User: Which surface of GABA type A receptor associated protein like 1 does this 88-residue minibinder cover?

Target: LRSIMKFQYKEDHPFEYRKKEGEKIRKKYPDRVPVIVEKAPKARVPDLDKRKYLVPSDLTVGQFYFLIRKRIHLRPEDALFFFVNNTIPPTSATMGQLYEDNHEEDYFLYVAYSDESVYGK

Starting binder: MEEEEVELTEEMKKKAKELLEAYRNGEDDGVLDFDLPNGASPELLDKLIEFFKEEAKNYGFKDAIVTIVIDEDDDIELDIQPLKPKSQ

The two are predicted to dock like this:
Amino acid sequence: LRSIMKFQYKEDHPFEYRKKEGEKIRKKYPDRVPVIVEKAPKARVPDLDKRKYLVPSDLTVGQFYFLIRKRIHLRPEDALFFFVNNTIPPTSATMGQLYEDNHEEDYFLYVAYSDESVYGK
Amino acid sequence: MEEEEVELTEEMKKKAKELLEAYRNGEDDGVLDFDLPNGASPELLDKLIEFFKEEAKNYGFKDAIVTIVIDEDDDIELDIQPLKPKSQ
Repeated sequence: LRSIMKFQYKEDHPFEYRKKEGEKIRKKYPDRVPVIVEKAPKARVPDLDKRKYLVPSDLTVGQFYFLIRKRIHLRPEDALFFFVNNTIPPTSATMGQLYEDNHEEDYFLYVAYSDESVYGK
Repeated sequence: MEEEEVELTEEMKKKAKELLEAYRNGEDDGVLDFDLPNGASPELLDKLIEFFKEEAKNYGFKDAIVTIVIDEDDDIELDIQPLKPKSQ
């Protein structure tokens, strides 16, 4: 099992680039939080065509979950799980709270999604 | 002196209203997508977001939640989630 979540955004952009982007977003949109959303390794669900989301701080995790399901065109019977720091976040939390507790030093919150309830499986 | 205020075009307003109408009639699946051209200014974006939130009320929704989606080329899409009043 891997203890570190992998994100292509981090492979595509060095830390200083990402930090500048995150700082700019937070200054320009203080009521929104920047989120990177990517498919977990080995997940059997479609990739997202876009990975950078500026979400209202008061959006719930459940409302964001619904948005992502729609963007990847999942059927109602298809399973989907979010992972933040290898943990499934509670759906009643706000994205602002999730961001405050879990953002990285580049000012992004990183969310992986999968059809499995364990990251990377 | 000169007004340099960014304004929504009538076509943007019409498209936004069509999306909300379709959603109210049950023709859409709960998240509305609105694509913006490359280079859309933050001011235009703010005005469009406010327009969706206000127009949602005219269609009987409590509010609308708008998420900004950005690709690697800085093209912008808005995802709109109208919120139904309390009997949802």

Advisor: It covers an exposed strand edge and the helices beside it. The binder's second strand pairs with target K52 and L54, laying side chains against target Y29, Y53, V55 and L67. Around them, acidic binder residues meet target K50, R51, K70 and R71. All structures and outcomes here are computed, with no experimental check. Each design is compared with the template, the best so far, initially the starting binder.

User: What do the binder replacements V31Y and Q81L do?

Advisor: Predicted affinity is about the same, so the template stays. In the loop at 31, tyrosine trades target F66 and L67 for R71. Leucine on the third strand gives up a hydrogen bond to target Q63 but covers F66 and L67, perhaps compensating.

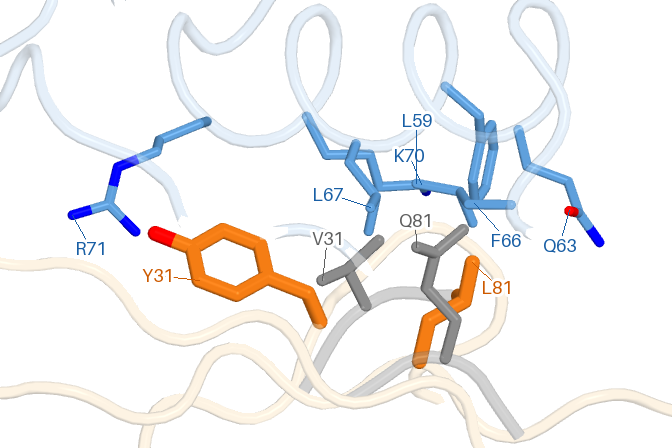
V31Y and Q81L, with old side chains gray, new ones orange, and target residues including F66, L67 and R71 blue. Each close-up shows one of several predicted models, with close polar atoms joined by dashes; the discussion ignores those that don't recur across predictions.

User: And V31Y with D29E?

Advisor: This design draws level in the prediction and is not kept. Tyrosine again leaves target F66 and L67. The longer glutamate at loop position 29 loses the salt bridge and backbone hydrogen bond to target K70, suggesting that neither is essential here.

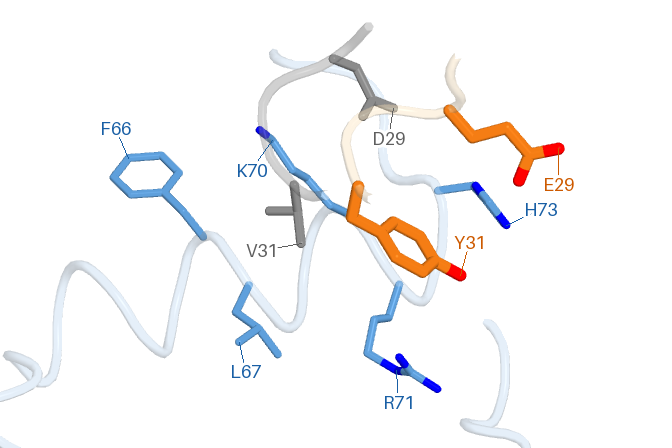
V31Y and D29E near target F66, L67, K70 and R71.

User: What about V66W and D79F?

Advisor: Predicted affinity hardly moves, and the template stands. On the second strand, tryptophan lies against target R32 and P56 in place of a backbone hydrogen bond to R32. On the third, phenylalanine exchanges a salt bridge with target R71 for packing against K70 and R71. Binder V31 loses target F66 and L67, so gains and losses may cancel.

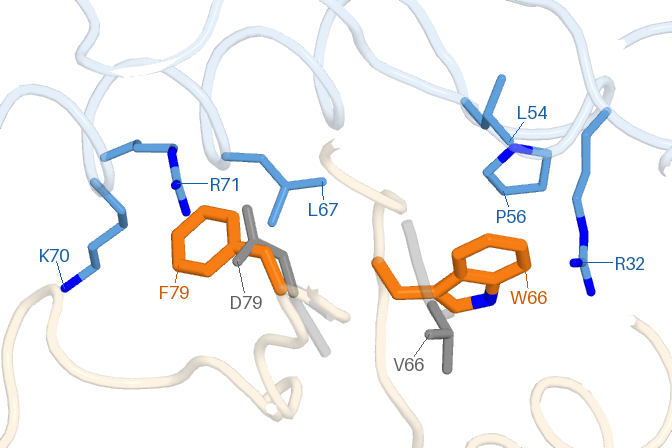
V66W and D79F with target R32, P56, L67 and R71.

User: How do I65F and I68F fare?

Advisor: They come out far behind in the prediction. Both sit on the second strand: position 65 moves from target P56 and L59 to Q63 and F66, while 68 keeps its backbone pairing but loses target Y29. The whole binder shifts, possibly because the rings fit poorly where the isoleucines sit.

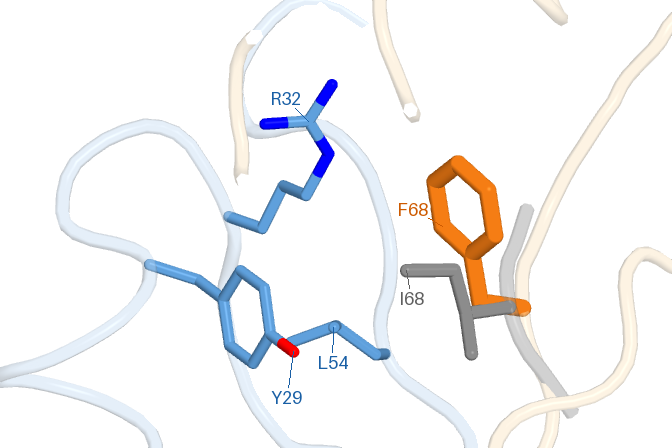
I68F beside target Y29, R32 and L54.

User: What happens with D29E and E72L?

Advisor: Predicted affinity is much lower. Position 29 again lets go of target K70. In the loop after the second strand, leucine cannot reproduce glutamate's salt bridge to target R51 or its hydrogen bond to H13. Since D29E is tolerated alongside V31Y, suspicion falls on E72L or the combination.

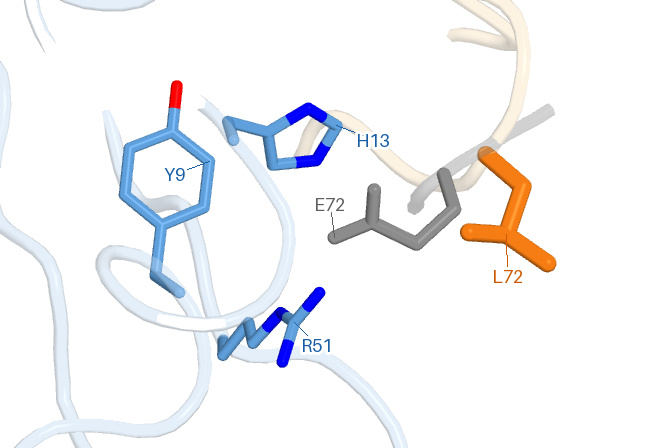
E72L with target Y9, H13 and R51.

User: And E72Y with D79Y?

Advisor: The prediction is essentially unchanged, as is the template. Tyrosine 72 only grazes target R51, while tyrosine 79 replaces a salt bridge with packing on target Y53 and R71. The acid at 72 is therefore dispensable in this design, perhaps because the ring at 79 compensates.

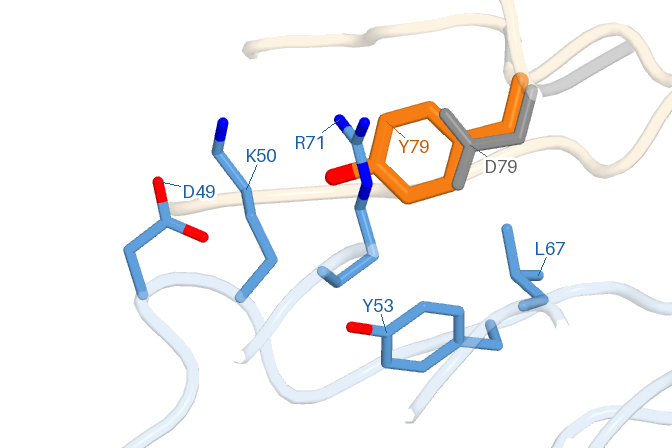
D79Y among target Y53, L67 and R71.

User: What do D33I and D79I give?

Advisor: Similar predicted affinity, so neither is carried forward. Position 33, on the first strand, goes from no stable contact to brushing target R71. Isoleucine 79 keeps target L67 and rests against R71 without the salt bridge, apparently an even exchange.

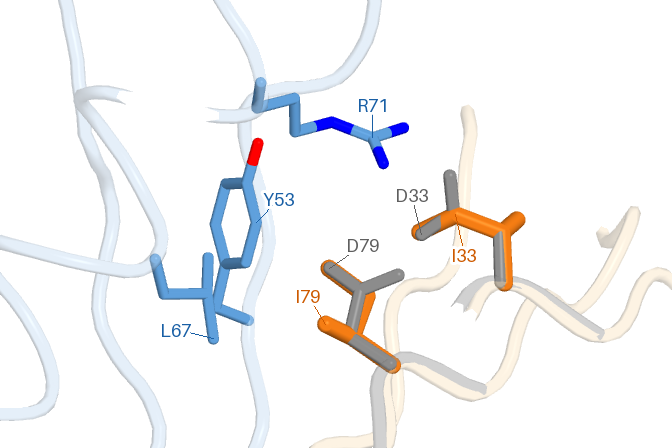
D33I and D79I near target Y53, L67 and R71.

User: How about D71F and L83K?

Advisor: The design falls far behind in the prediction. The direct contacts explain little: 71, on the second strand, still lies against target K50, and 83, on the third, still skims target Q63. Elsewhere, binder E77 loses its salt bridge to target K50. Removing an acid and adding a lysine may suit this basic surface poorly.

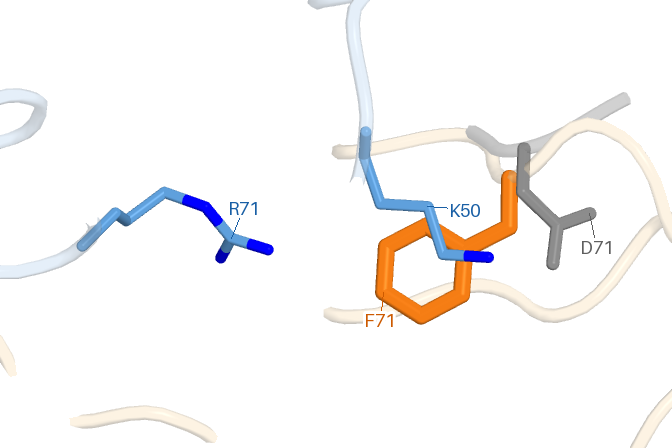
D71F with target K50 and R71.

User: What about D33E and T67V?

Advisor: Predicted affinity is higher, and this design becomes the template. Glutamate 33, one carbon longer than aspartate, reaches target R71 to form a salt bridge. On the second strand, valine 67 touches the same target Y53, V55 and L67 as threonine, but offers that nonpolar patch a methyl in place of a hydroxyl. Either replacement, or both, could be responsible.

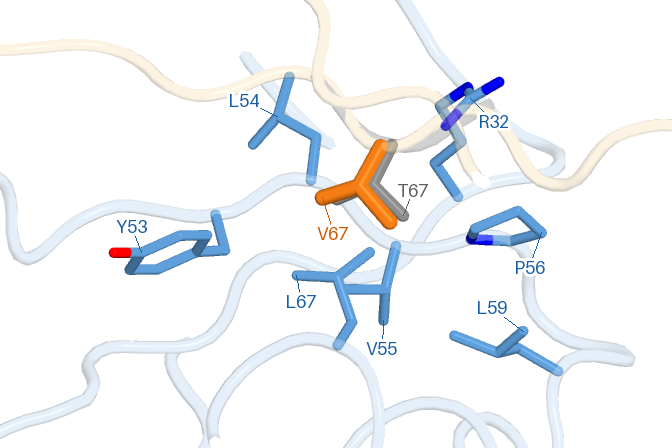
T67V against target Y53, V55 and L67.

User: From there, what do V31P and D79F do?

Advisor: They come out ahead in the prediction and join E33 and V67 in the template. Position 31 moves from target L67 and K70 to K70 and R71, and proline may stiffen its loop. Phenylalanine 79 gives up the salt bridge to target R71 to lie against Y53 and R71, both suitable partners for a ring. D79F brings no gain in its earlier pairing with V66W, so context may matter.

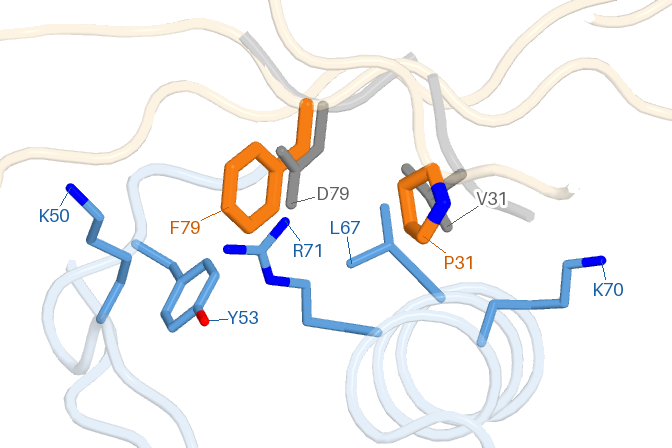
V31P and D79F beside target Y53, K70 and R71.

User: And I68L with F79P?

Advisor: Predicted affinity is far lower. Leucine 68 loses target Y29, proline 79 loses target Y53 and R71, and the binder settles in a different position. Proline lacks a backbone amide hydrogen and may distort the third strand, so the altered branching at 68 cannot be blamed alone.

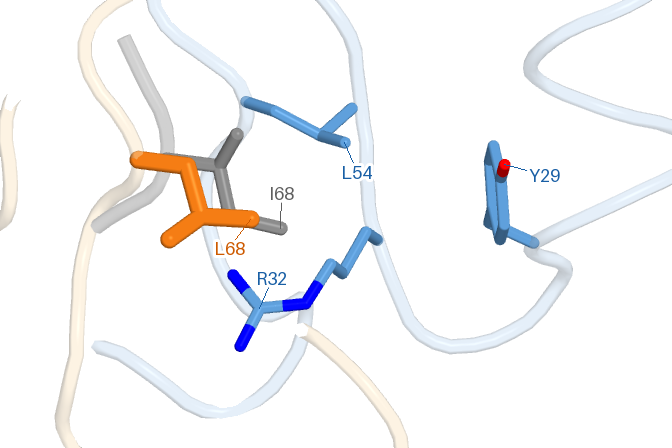
I68L near target Y29, R32 and L54.

User: How do P31A and E72V compare?

Advisor: They come out behind in the prediction. Alanine retains only a glancing contact with target K70, where proline rests on both K70 and R71. Valine 72 loses the salt bridge to target R51, and binder E33 also parts from target R71. Any of these losses could contribute.

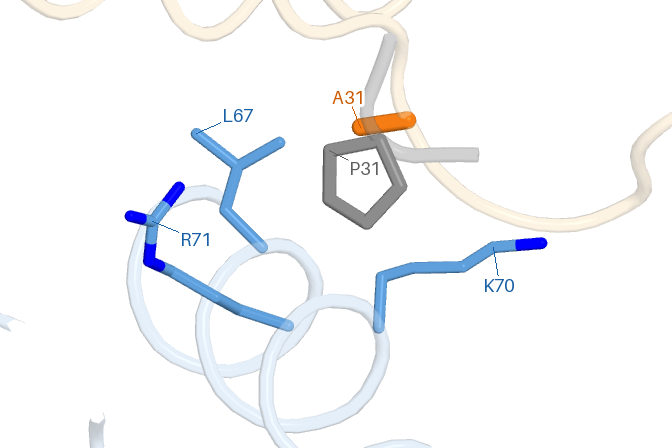
P31A with target L67, K70 and R71.

User: What of D29E and P31V?

Advisor: This pair has lower predicted affinity. Position 29 loses its backbone hydrogen bond to target K70, while valine keeps proline's contacts with K70 and R71. A more flexible loop is a plausible cause, though the two effects are not separated.

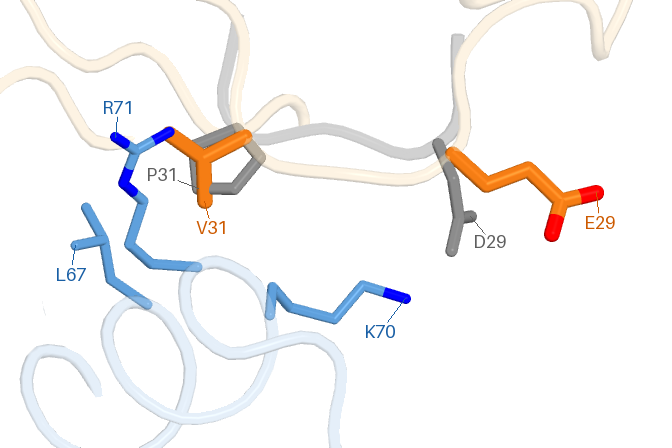
D29E and P31V near target L67, K70 and R71.

User: What happens with L45A and I70V?

Advisor: The design ties in the prediction, leaving the template in place. Alanine in the second helix nearly loses leucine's contact with target Y29. Valine on the second strand preserves the backbone bond to target K52 and packing on L54, which may be why it is tolerated.

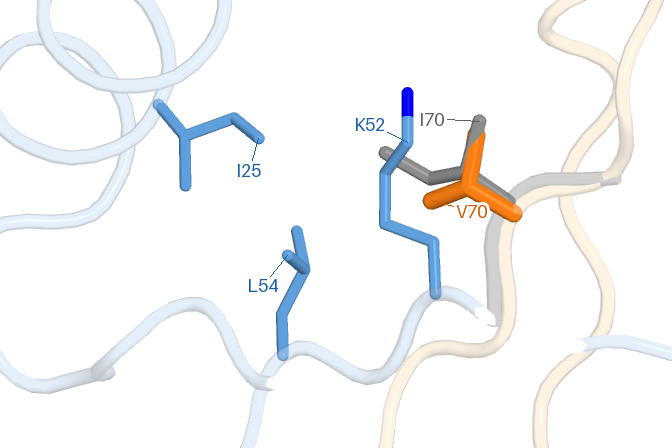
I70V beside target I25, K52 and L54.

User: And I65R with I68W?

Advisor: Predicted affinity is sharply lower. Arginine 65 loses target L67 and brings a charge beside nonpolar L59. Tryptophan 68 keeps isoleucine's partners, but binder I70 loses its backbone bond to target K52, suggesting that the added bulk disturbs the strand pairing.

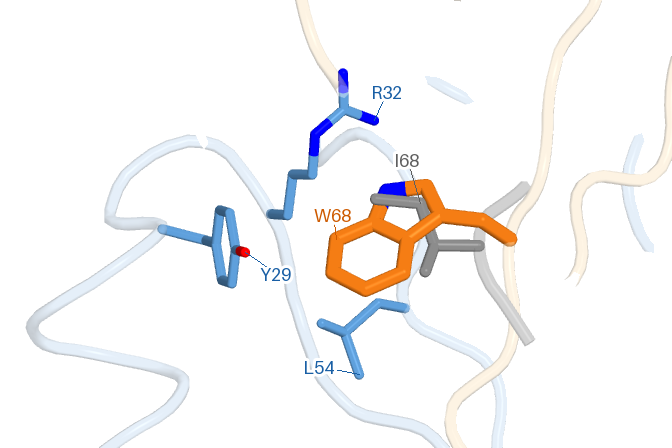
I68W against target Y29, R32 and L54.

User: What do P31D and P42N do?

Advisor: They put the design behind in the prediction. Aspartate 31 gains a salt bridge to target R71 but leaves K70. In the second helix, asparagine 42 loses target K28, and binder I68 slips off target Y29. The new charge pair seemingly cannot offset lost packing or proline's rigidity.

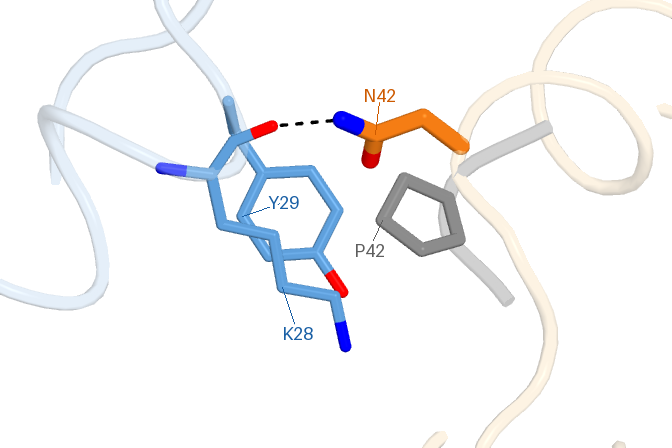
P42N with target K28 and Y29.

User: How about D29S and I65P?

Advisor: The predicted affinity is lower than the template's. Serine 29 loses the backbone hydrogen bond to target K70. Proline 65 reaches only target L59, whereas isoleucine also touches Q63 and L67, and it may fit the strand poorly.

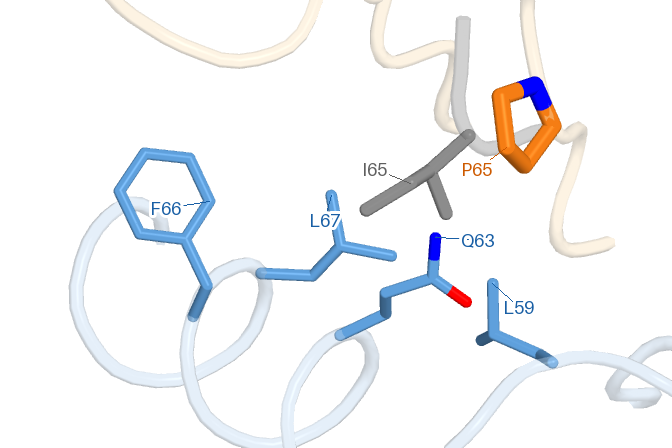
I65P near target L59, Q63, F66 and L67.

User: And L45K with E72S?

Advisor: In the prediction, this design comes out behind. Lysine 45 stays against target Y29 and adds a hydrogen bond to it, while serine 72 loses the salt bridge to target R51. That loss may outweigh the new bond, though added positive charge near a basic target could also hurt.

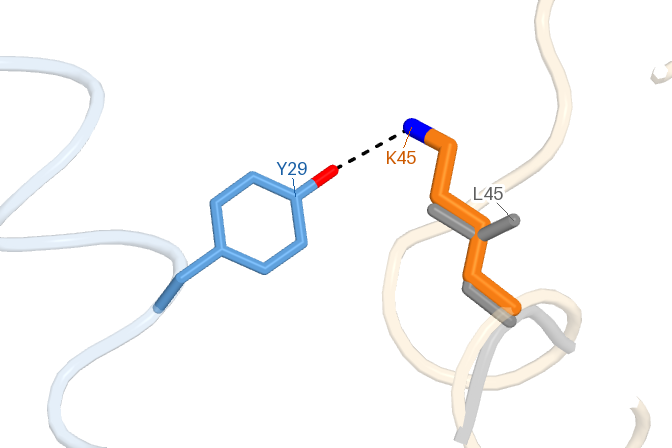
L45K beside target Y29.

User: Which design is best overall?

Advisor: The one carrying V31P, D33E, T67V and D79F. Its predicted affinity is higher than the starting binder's, and its interface is modelled with confidence.

Final binder: MEEEEVELTEEMKKKAKELLEAYRNGEDDGPLEFDLPNGASPELLDKLIEFFKEEAKNYGFKDAIVVIVIDEDDDIELFIQPLKPKSQ

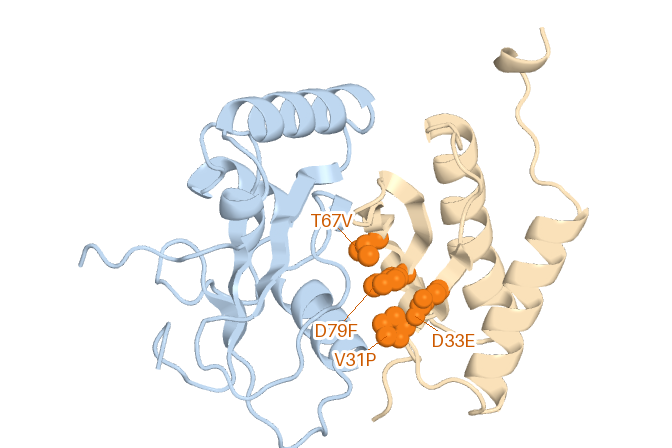
The final complex, with the target pale blue, the binder pale orange and the side chains changed from the start as orange spheres.

User: What does this target want from a binder?

Advisor: The predictions favor a strand that pairs with target L54 and K52 through binder positions 68 and 70 and carries compact, branched, nonpolar side chains: isoleucine at 65 and 68, valine at 67 and 69, and either at 70. Beside it, they favor proline at binder 31 against target K70 and R71, together with phenylalanine at binder 79 against target Y53 and R71. Binder P42 covers target K28 and Y29 on the other flank.

Around that core, they favor acids at binder 33, 71, 72 and 77, facing target R71, K50 and R51, although tyrosine at 72 is tolerated alongside tyrosine at 79. They disfavor large rings at binder 65 or 68, leucine at 68, proline at strand positions 65 or 79, and added positive charge. Because every replacement comes paired with another, these preferences for single positions remain inferences.